User: The target is a dinitrogenase iron-molybdenum cofactor biosynthesis domain-containing protein from a Chloroflexota bacterium.

Target sequence: MNSRLRKMRIVFGSNDGENIVPDHMGTAEHFYIFDLFEDGSSLLVEKRGNTSPEEEEGVHGDVKKLAVAINIFEDCDVVLGRRGSPNFVRMRDNTGFQPVVTRVASFDGAMSGLARSFDEIFALVERRKRGERPSDIPIVGRGG

Starting nanobody, numbered sequentially and not by an antibody scheme: EVQLVESGGGLVQAGGSLRLSCVASGIDIDGEFMAWYRQPPGNERDWVATIGKHLARYADSVKGRFTVSRDNAKNTLYLQMNSLEPEDTATYYCWDFLHDIWGQGTLVTVSS

Folding the sequences together gives this model.
């Protein structure tokens, strides 16, 4: 792999490794971590188990699940999910993670969408690394 | 009740150092996802550093000069700022992800 090739580290939550969970990612059994390169190639980095706390009701329980999840994927650039949520907004506003929404359930379709939008999403990730917090949440996966 | 209180700001000459403190109460900060932000005069708030359970990450403009750490016994988050430049002049804020709370900030002024 060319170390000068631009890349983004992507996380998604899944129960089967093929489809992104339909709800917020804190409900996933596992987190799958991929490196997506600007030429469209990808590499599985790791499958990590979700070590969620005991189930709690309401908004506090959802935030606690995400707080655990953030430490599981703290090395990632992009968080890929099926729909927006208050937790995606918190991540957008106050963390270095770039949320991205996919309209397709399959990881392969979503990754293809990310690859087609690589330059736009990579620019958002680079802005976050410089300390900005852009309000964009890109939507991908139209073709998939 | 969760509170964050920053301190350690002040006036410093370019090239100097400061250590900021963020004392937490009502929360145990061990392993918490927390961050430092800063707001330069007349500008939007910028992210400076994040510390999670295993990793610390830094904005490009401060890498190699700033270090985030915590002292769990004192329930305190630190930002060690070295080789300060006038562009580092800002009000610095501590933030906690779990409770989505901020401190009131501490002003750092770097003069040339």

All structures and all gains or losses in binding here are computational predictions, and none has been checked by experiment.

What happens when the nanobody takes L55K and F97L?

Reply: Computed binding goes down, so the starting design remains the current lead. In that design, L55 in CDR2 lies against target E74 and D75, while the binder's F97 in CDR3 nestles among target L66, A67, I70, R90 and T95. Lysine adds a charge at the first site, and leucine offers less nonpolar surface at the second. The variant has no reliable pose, and neither mutation can be blamed alone.

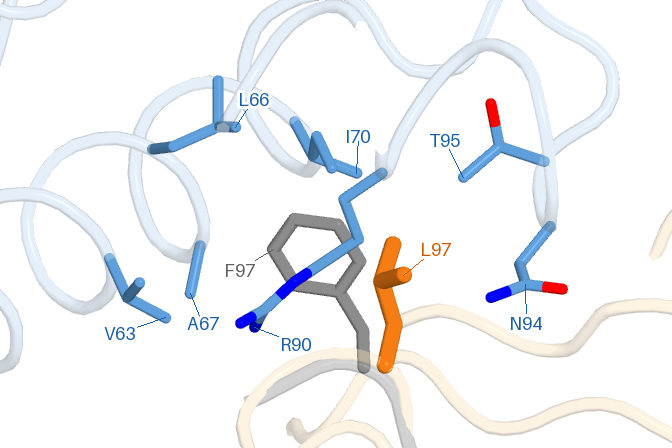
F97L laid onto the starting pose near target L66, I70 and R90, with the old side chain gray, the new one orange and target residues blue. Each close-up shows one of several predicted models, with close polar atoms joined by dashes; the discussion ignores those that don't recur across predictions.

User: What about R57K with H99S?

Reply: This design is expected to be a stronger binder and becomes the current lead. In CDR2, R57 hydrogen-bonds to the backbone of target E74 and C76 and forms a salt bridge with D77, whereas K57 keeps only the E74 bond. CDR3 position 99 makes no lasting target contact as either histidine or serine. The contacts do not explain the gain, and both mutations carry forward together.

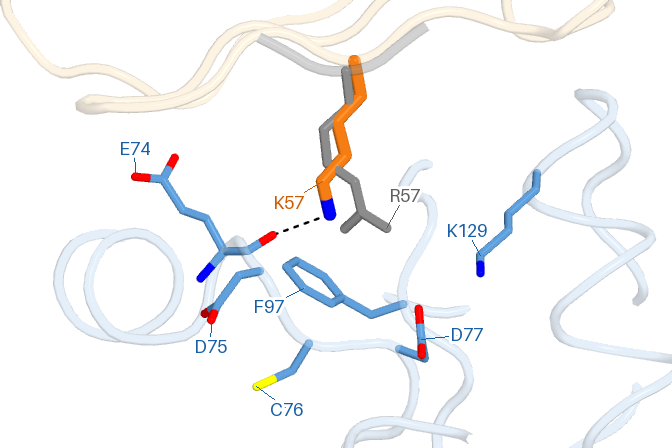
R57K beside target E74, C76 and D77.

User: How do H54S and D100E fare?

Reply: The modelled interaction gets much weaker, and both are dropped. H54 in CDR2 hydrogen-bonds to target E74 through both backbone and side chain, and D100 in CDR3 forms a salt bridge with target R90. Serine may be too short to replace the histidine, while glutamate keeps the charge but moves it outward. With no dependable pose for the pair, either could be responsible.

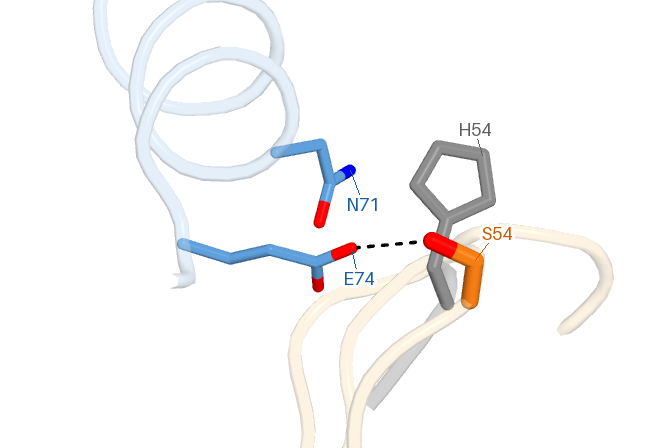
H54S with target N71 and E74.

User: What does W95S do on its own?

Reply: It is predicted to be very harmful, so the current lead stands. The binder's W95, in CDR3, rests against target R90, N94 and T95. The serine variant cannot be placed with confidence, but so small a side chain probably leaves that surface uncovered.

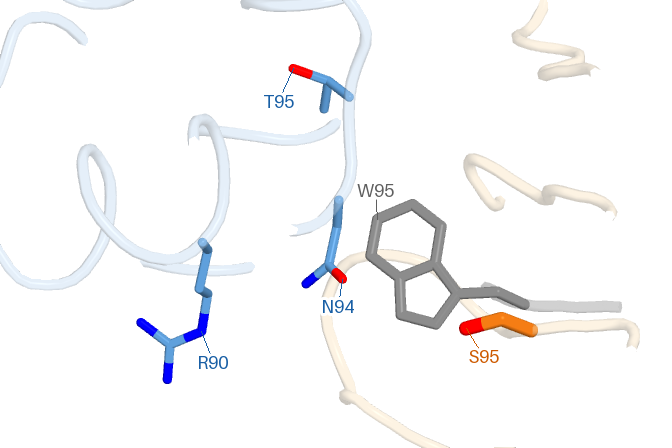
W95S facing target R90, N94 and T95.

User: And F33H, in CDR1?

Reply: Computed binding goes up sharply, and F33H joins the current lead. Phenylalanine here touches I70, T95 and F97 of the target, while histidine retains only I70. A smaller, more polar ring may be easier to accommodate near polar groups such as that of target T95. That is only a guess, since no new contact accounts for the improvement.

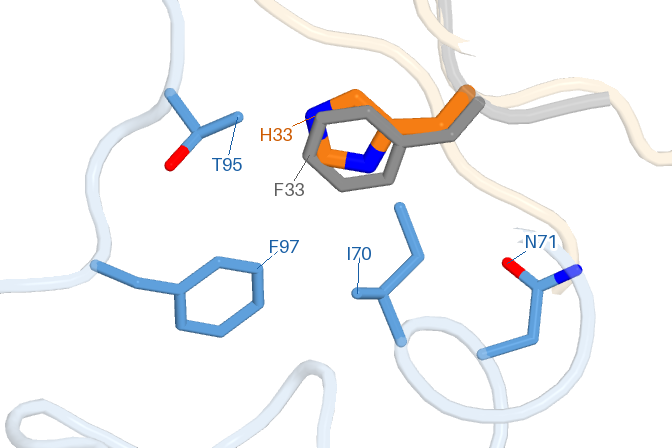
F33H among target I70, N71, T95 and F97.

User: Suppose CDR2 takes H54N and L55G together.

Reply: That design underperforms badly in silico and is set aside. Binder H54 and L55 both hydrogen-bond to target E74 through their backbones, with the histidine side chain adding a bond and the leucine leaning on E74 and D75. Asparagine removes the ring, and glycine removes the side chain and may loosen the loop. No trustworthy pose emerges to show what survives.

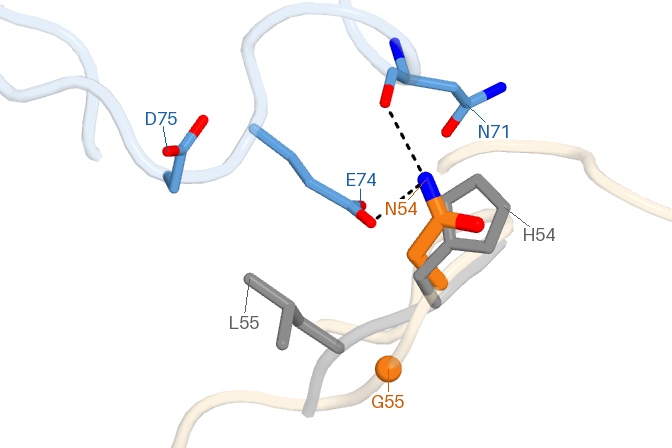
H54N and L55G near target N71, E74 and D75.

User: What is the effect of K57H?

Reply: A much weaker binder is expected, so K57 stays. The lysine hydrogen-bonds to the backbone of target E74, which histidine only grazes. The side-chain bond from binder H54 to E74 also disappears. Since arginine and lysine both reach that backbone, the position seems to suit a long, flexible hydrogen-bond donor.

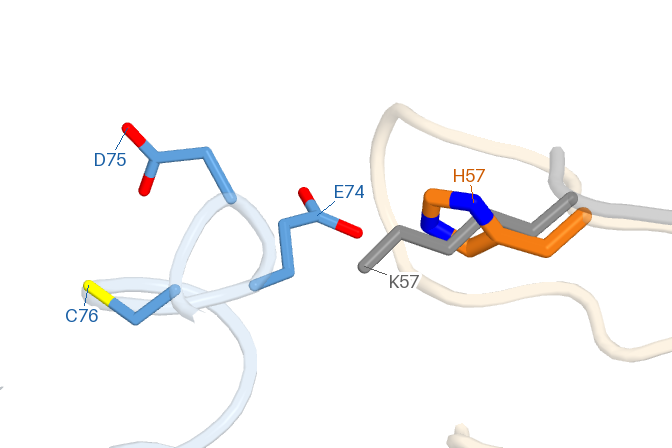
K57H alongside target E74, D75 and C76.

User: How does L55Y compare with the current lead?

Reply: Computed binding drops steeply, and leucine is retained. Tyrosine lies against target N71 and E74 instead of E74 and D75, and the backbone hydrogen bond from position 55 to E74 is lost. The bulkier ring plausibly shifts the loop, which would show how a side-chain swap can cost a main-chain bond.

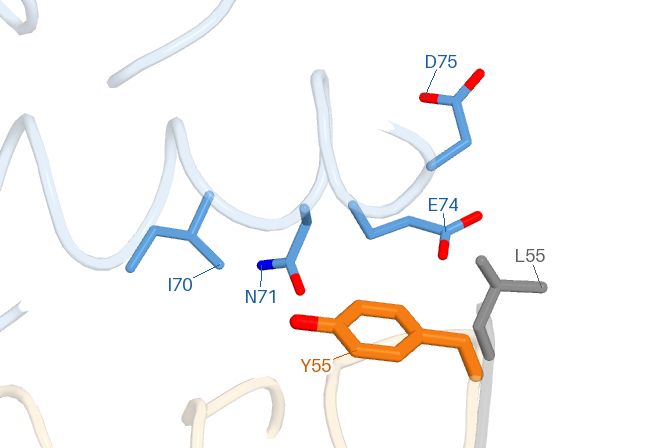
L55Y with target I70, N71, E74 and D75.

User: What if L55Y comes with G31L?

Reply: This pair is also predicted to be very harmful and is not kept. G31 in CDR1 hydrogen-bonds through its backbone to target N71, and leucine could crowd that spot or restrict the loop's shape. The variant's pose is too uncertain to tell. Because L55Y alone already causes a large computed loss, this says little about G31L.

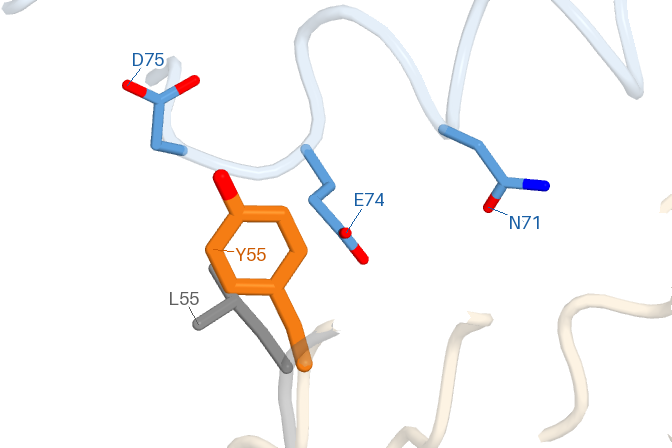
L55Y overlaid on the earlier design's pose, near target N71, E74 and D75.

User: What about F97N in the binder?

Reply: The modelled interaction becomes far weaker, leaving the current lead unchanged. The phenylalanine sits against target L66, A67, I70, R90, M91 and T95, a largely helical patch rich in nonpolar surface, and its backbone hydrogen-bonds to R90. Asparagine yields no convincing pose. A small polar amide is probably a poor substitute for a ring that shields this patch from water.

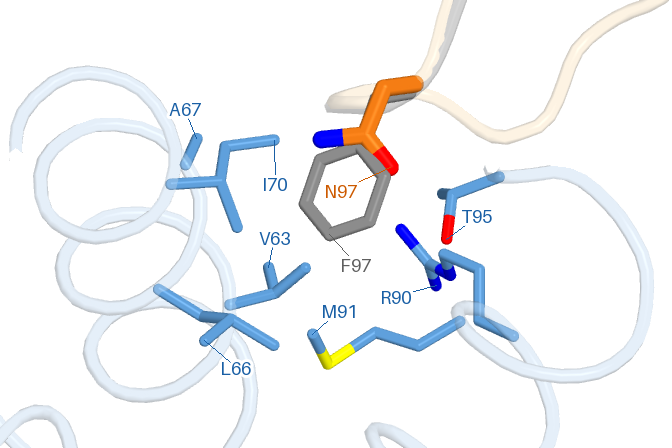
F97N set on the earlier design's pose, amid target L66, A67, I70, R90 and M91.

User: How does W95H turn out?

Reply: It outperforms the current lead in silico and is carried forward. Tryptophan touches target R90, N94 and T95, while histidine touches only N94, but the neighbouring contacts rearrange. Binder F97 now meets target N94, binder D100 hydrogen-bonds to it, and framework D60 gains a backbone-to-backbone bond with target K129. In exchange, framework Y37 loses its contacts with target N94 and R133. Given the serine result, a compact ring may be enough to reach N94 while leaving room for its neighbours.

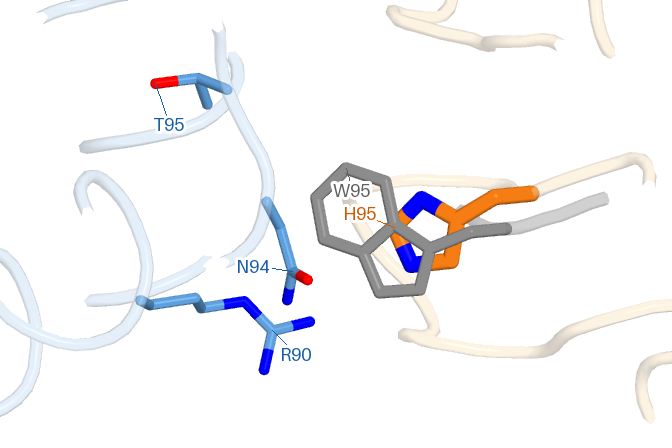
W95H next to target R90, N94 and T95.

User: What do F97R and L98V do in CDR3?

Reply: Computed binding falls a long way, and neither is adopted. Binder F97 covers the patch around target L66 and I70, and L98 extends that cover to target V63, K64 and A67. Both backbones hydrogen-bond to target R90. Arginine would bring positive charge to a nonpolar site beside R90, and valine has less reach than leucine. The variant lacks a reliable pose, and the two effects cannot be separated.

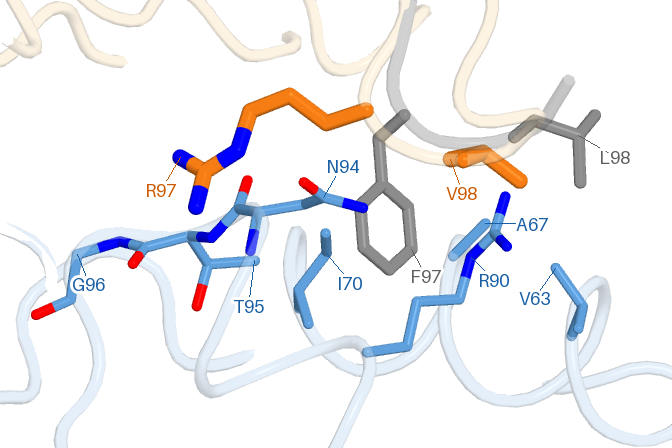
F97R and L98V placed on the earlier design's pose, with target V63, A67, I70 and R90.

User: And K53Y, in CDR2?

Reply: This design is expected to be a much weaker binder, so the current lead holds. K53 rests on target N71, and its backbone hydrogen-bonds to both N71 and E74. Tyrosine preserves the N71 contacts but loses the E74 bond, which suggests that it nudges the backbone out of position.

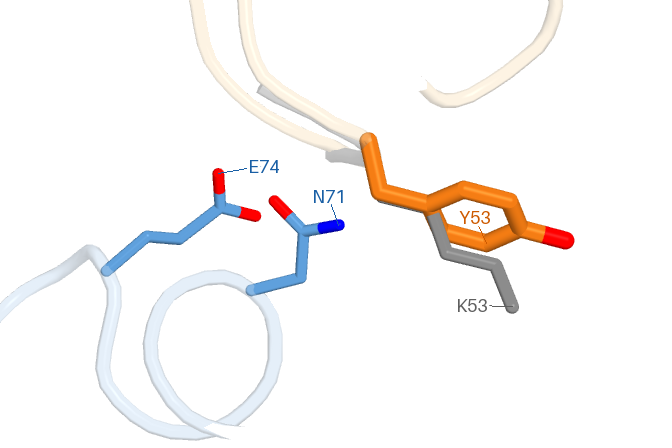
K53Y beside target N71 and E74.

User: What happens with G52A, one residue earlier?

Reply: It underperforms by a wide margin in silico, and glycine stays. Either residue only brushes target N71 and E74, and binder H33 even gains a contact with target T95, so the contacts do not explain the loss. The loop may need a backbone shape that glycine adopts more easily.

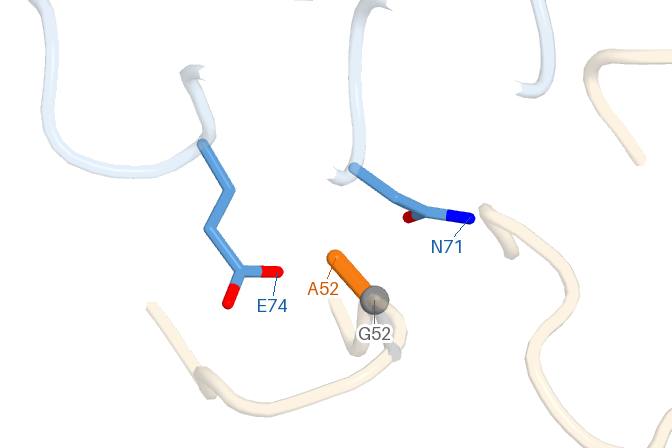
G52A near target N71 and E74.

User: How about L55F with D100P?

Reply: The modelled interaction weakens greatly, and the design is discarded. Phenylalanine puts a ring where binder L55 meets target E74 and D75. Proline constrains CDR3 and removes the D100 side chain, which lies against target R90 and hydrogen-bonds to N94. Either could hurt, and there is no credible pose from which to judge.

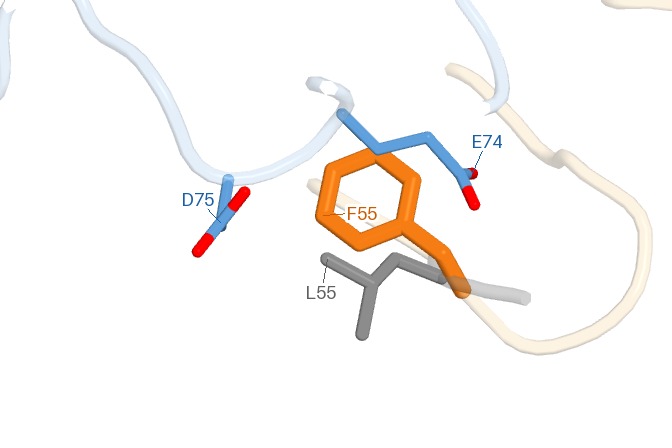
L55F superimposed on the earlier design's pose, by target E74 and D75.

User: What does K53W give?

Reply: It is predicted to be harmless, with computed binding about level, so the current lead keeps K53. Tryptophan preserves the backbone bonds to target N71 and E74 and spreads over V68, N71 and I72, although binder H54 loses its packing against E74. Those changes may cancel. Set beside tyrosine, this suggests that keeping the E74 bond matters more here than charge or size.

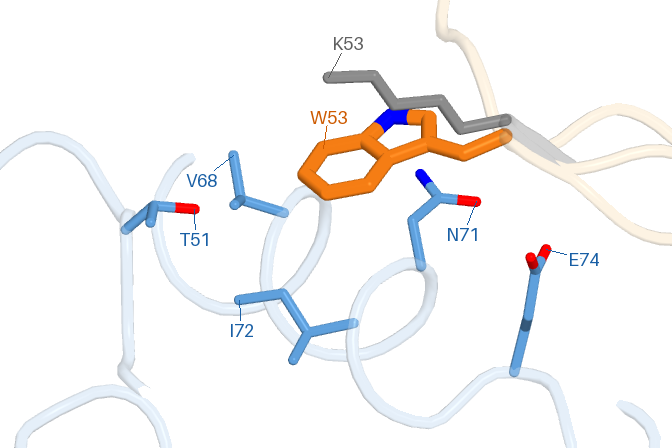
K53W with target V68, N71, I72 and E74.

User: And K53R combined with L55G?

Reply: Computed binding goes down heavily, and neither mutation is kept. R53 holds on to target N71 but loses the backbone bond to E74. G55 hardly meets E74, giving up leucine's backbone bond and packing. Farther away, binder G31 loses its bond to target N71, and framework W47 its contact with target K129. The disturbance seems to spread beyond CDR2, though neither mutation is tested alone.

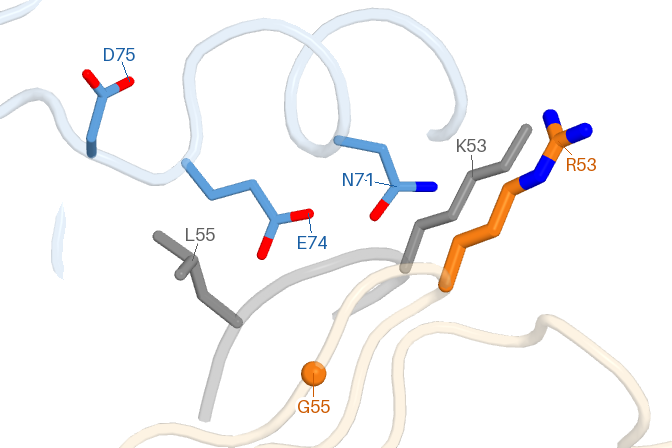
K53R and L55G facing target N71, E74 and D75.

User: Which design comes out best overall?

Reply: It is the one carrying F33H, R57K, W95H and H99S. It is expected to be a much stronger binder than the starting nanobody, and its interface is predicted with confidence.

Final sequence: EVQLVESGGGLVQAGGSLRLSCVASGIDIDGEHMAWYRQPPGNERDWVATIGKHLAKYADSVKGRFTVSRDNAKNTLYLQMNSLEPEDTATYYCHDFLSDIWGQGTLVTVSS

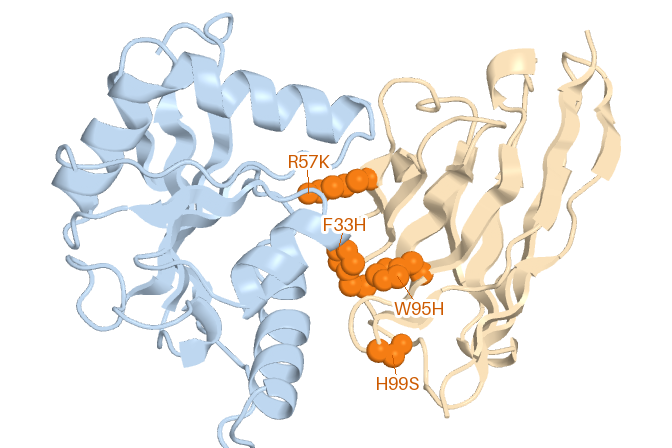
The whole final complex, with the target pale blue, the binder pale orange and side chains that differ from the start as orange spheres.

User: What does this target want from a binder?

Reply: The predictions favor nonpolar CDR3 side chains over target V63, L66, A67 and I70, supplied by binder F97 and L98, with the clearest evidence for the phenylalanine. They also favor a CDR2 whose backbone stays bonded to target N71 and E74. That goes with glycine at 52, lysine or tryptophan at 53, histidine at 54, leucine at 55 and a long donor such as lysine at 57.

Histidine is preferred to the original aromatics at binder positions 33 and 95, against target I70 and N94 respectively. Binder D100 meets target R90 and N94, binder G31 bonds to target N71, and framework W47 and D60 hold the stretch around target K129. The case for these supporting residues, and for H54 and L98, is less direct, since none is mutated alone.

The substitutions to avoid, as modelled, are asparagine at binder position 97, serine at 95, alanine at 52, tyrosine at 53 or 55, and histidine at 57. Extra contacts alone do not reliably raise computed binding, so the predictions favor keeping the nonpolar patch covered and the hydrogen bonds to target E74 intact.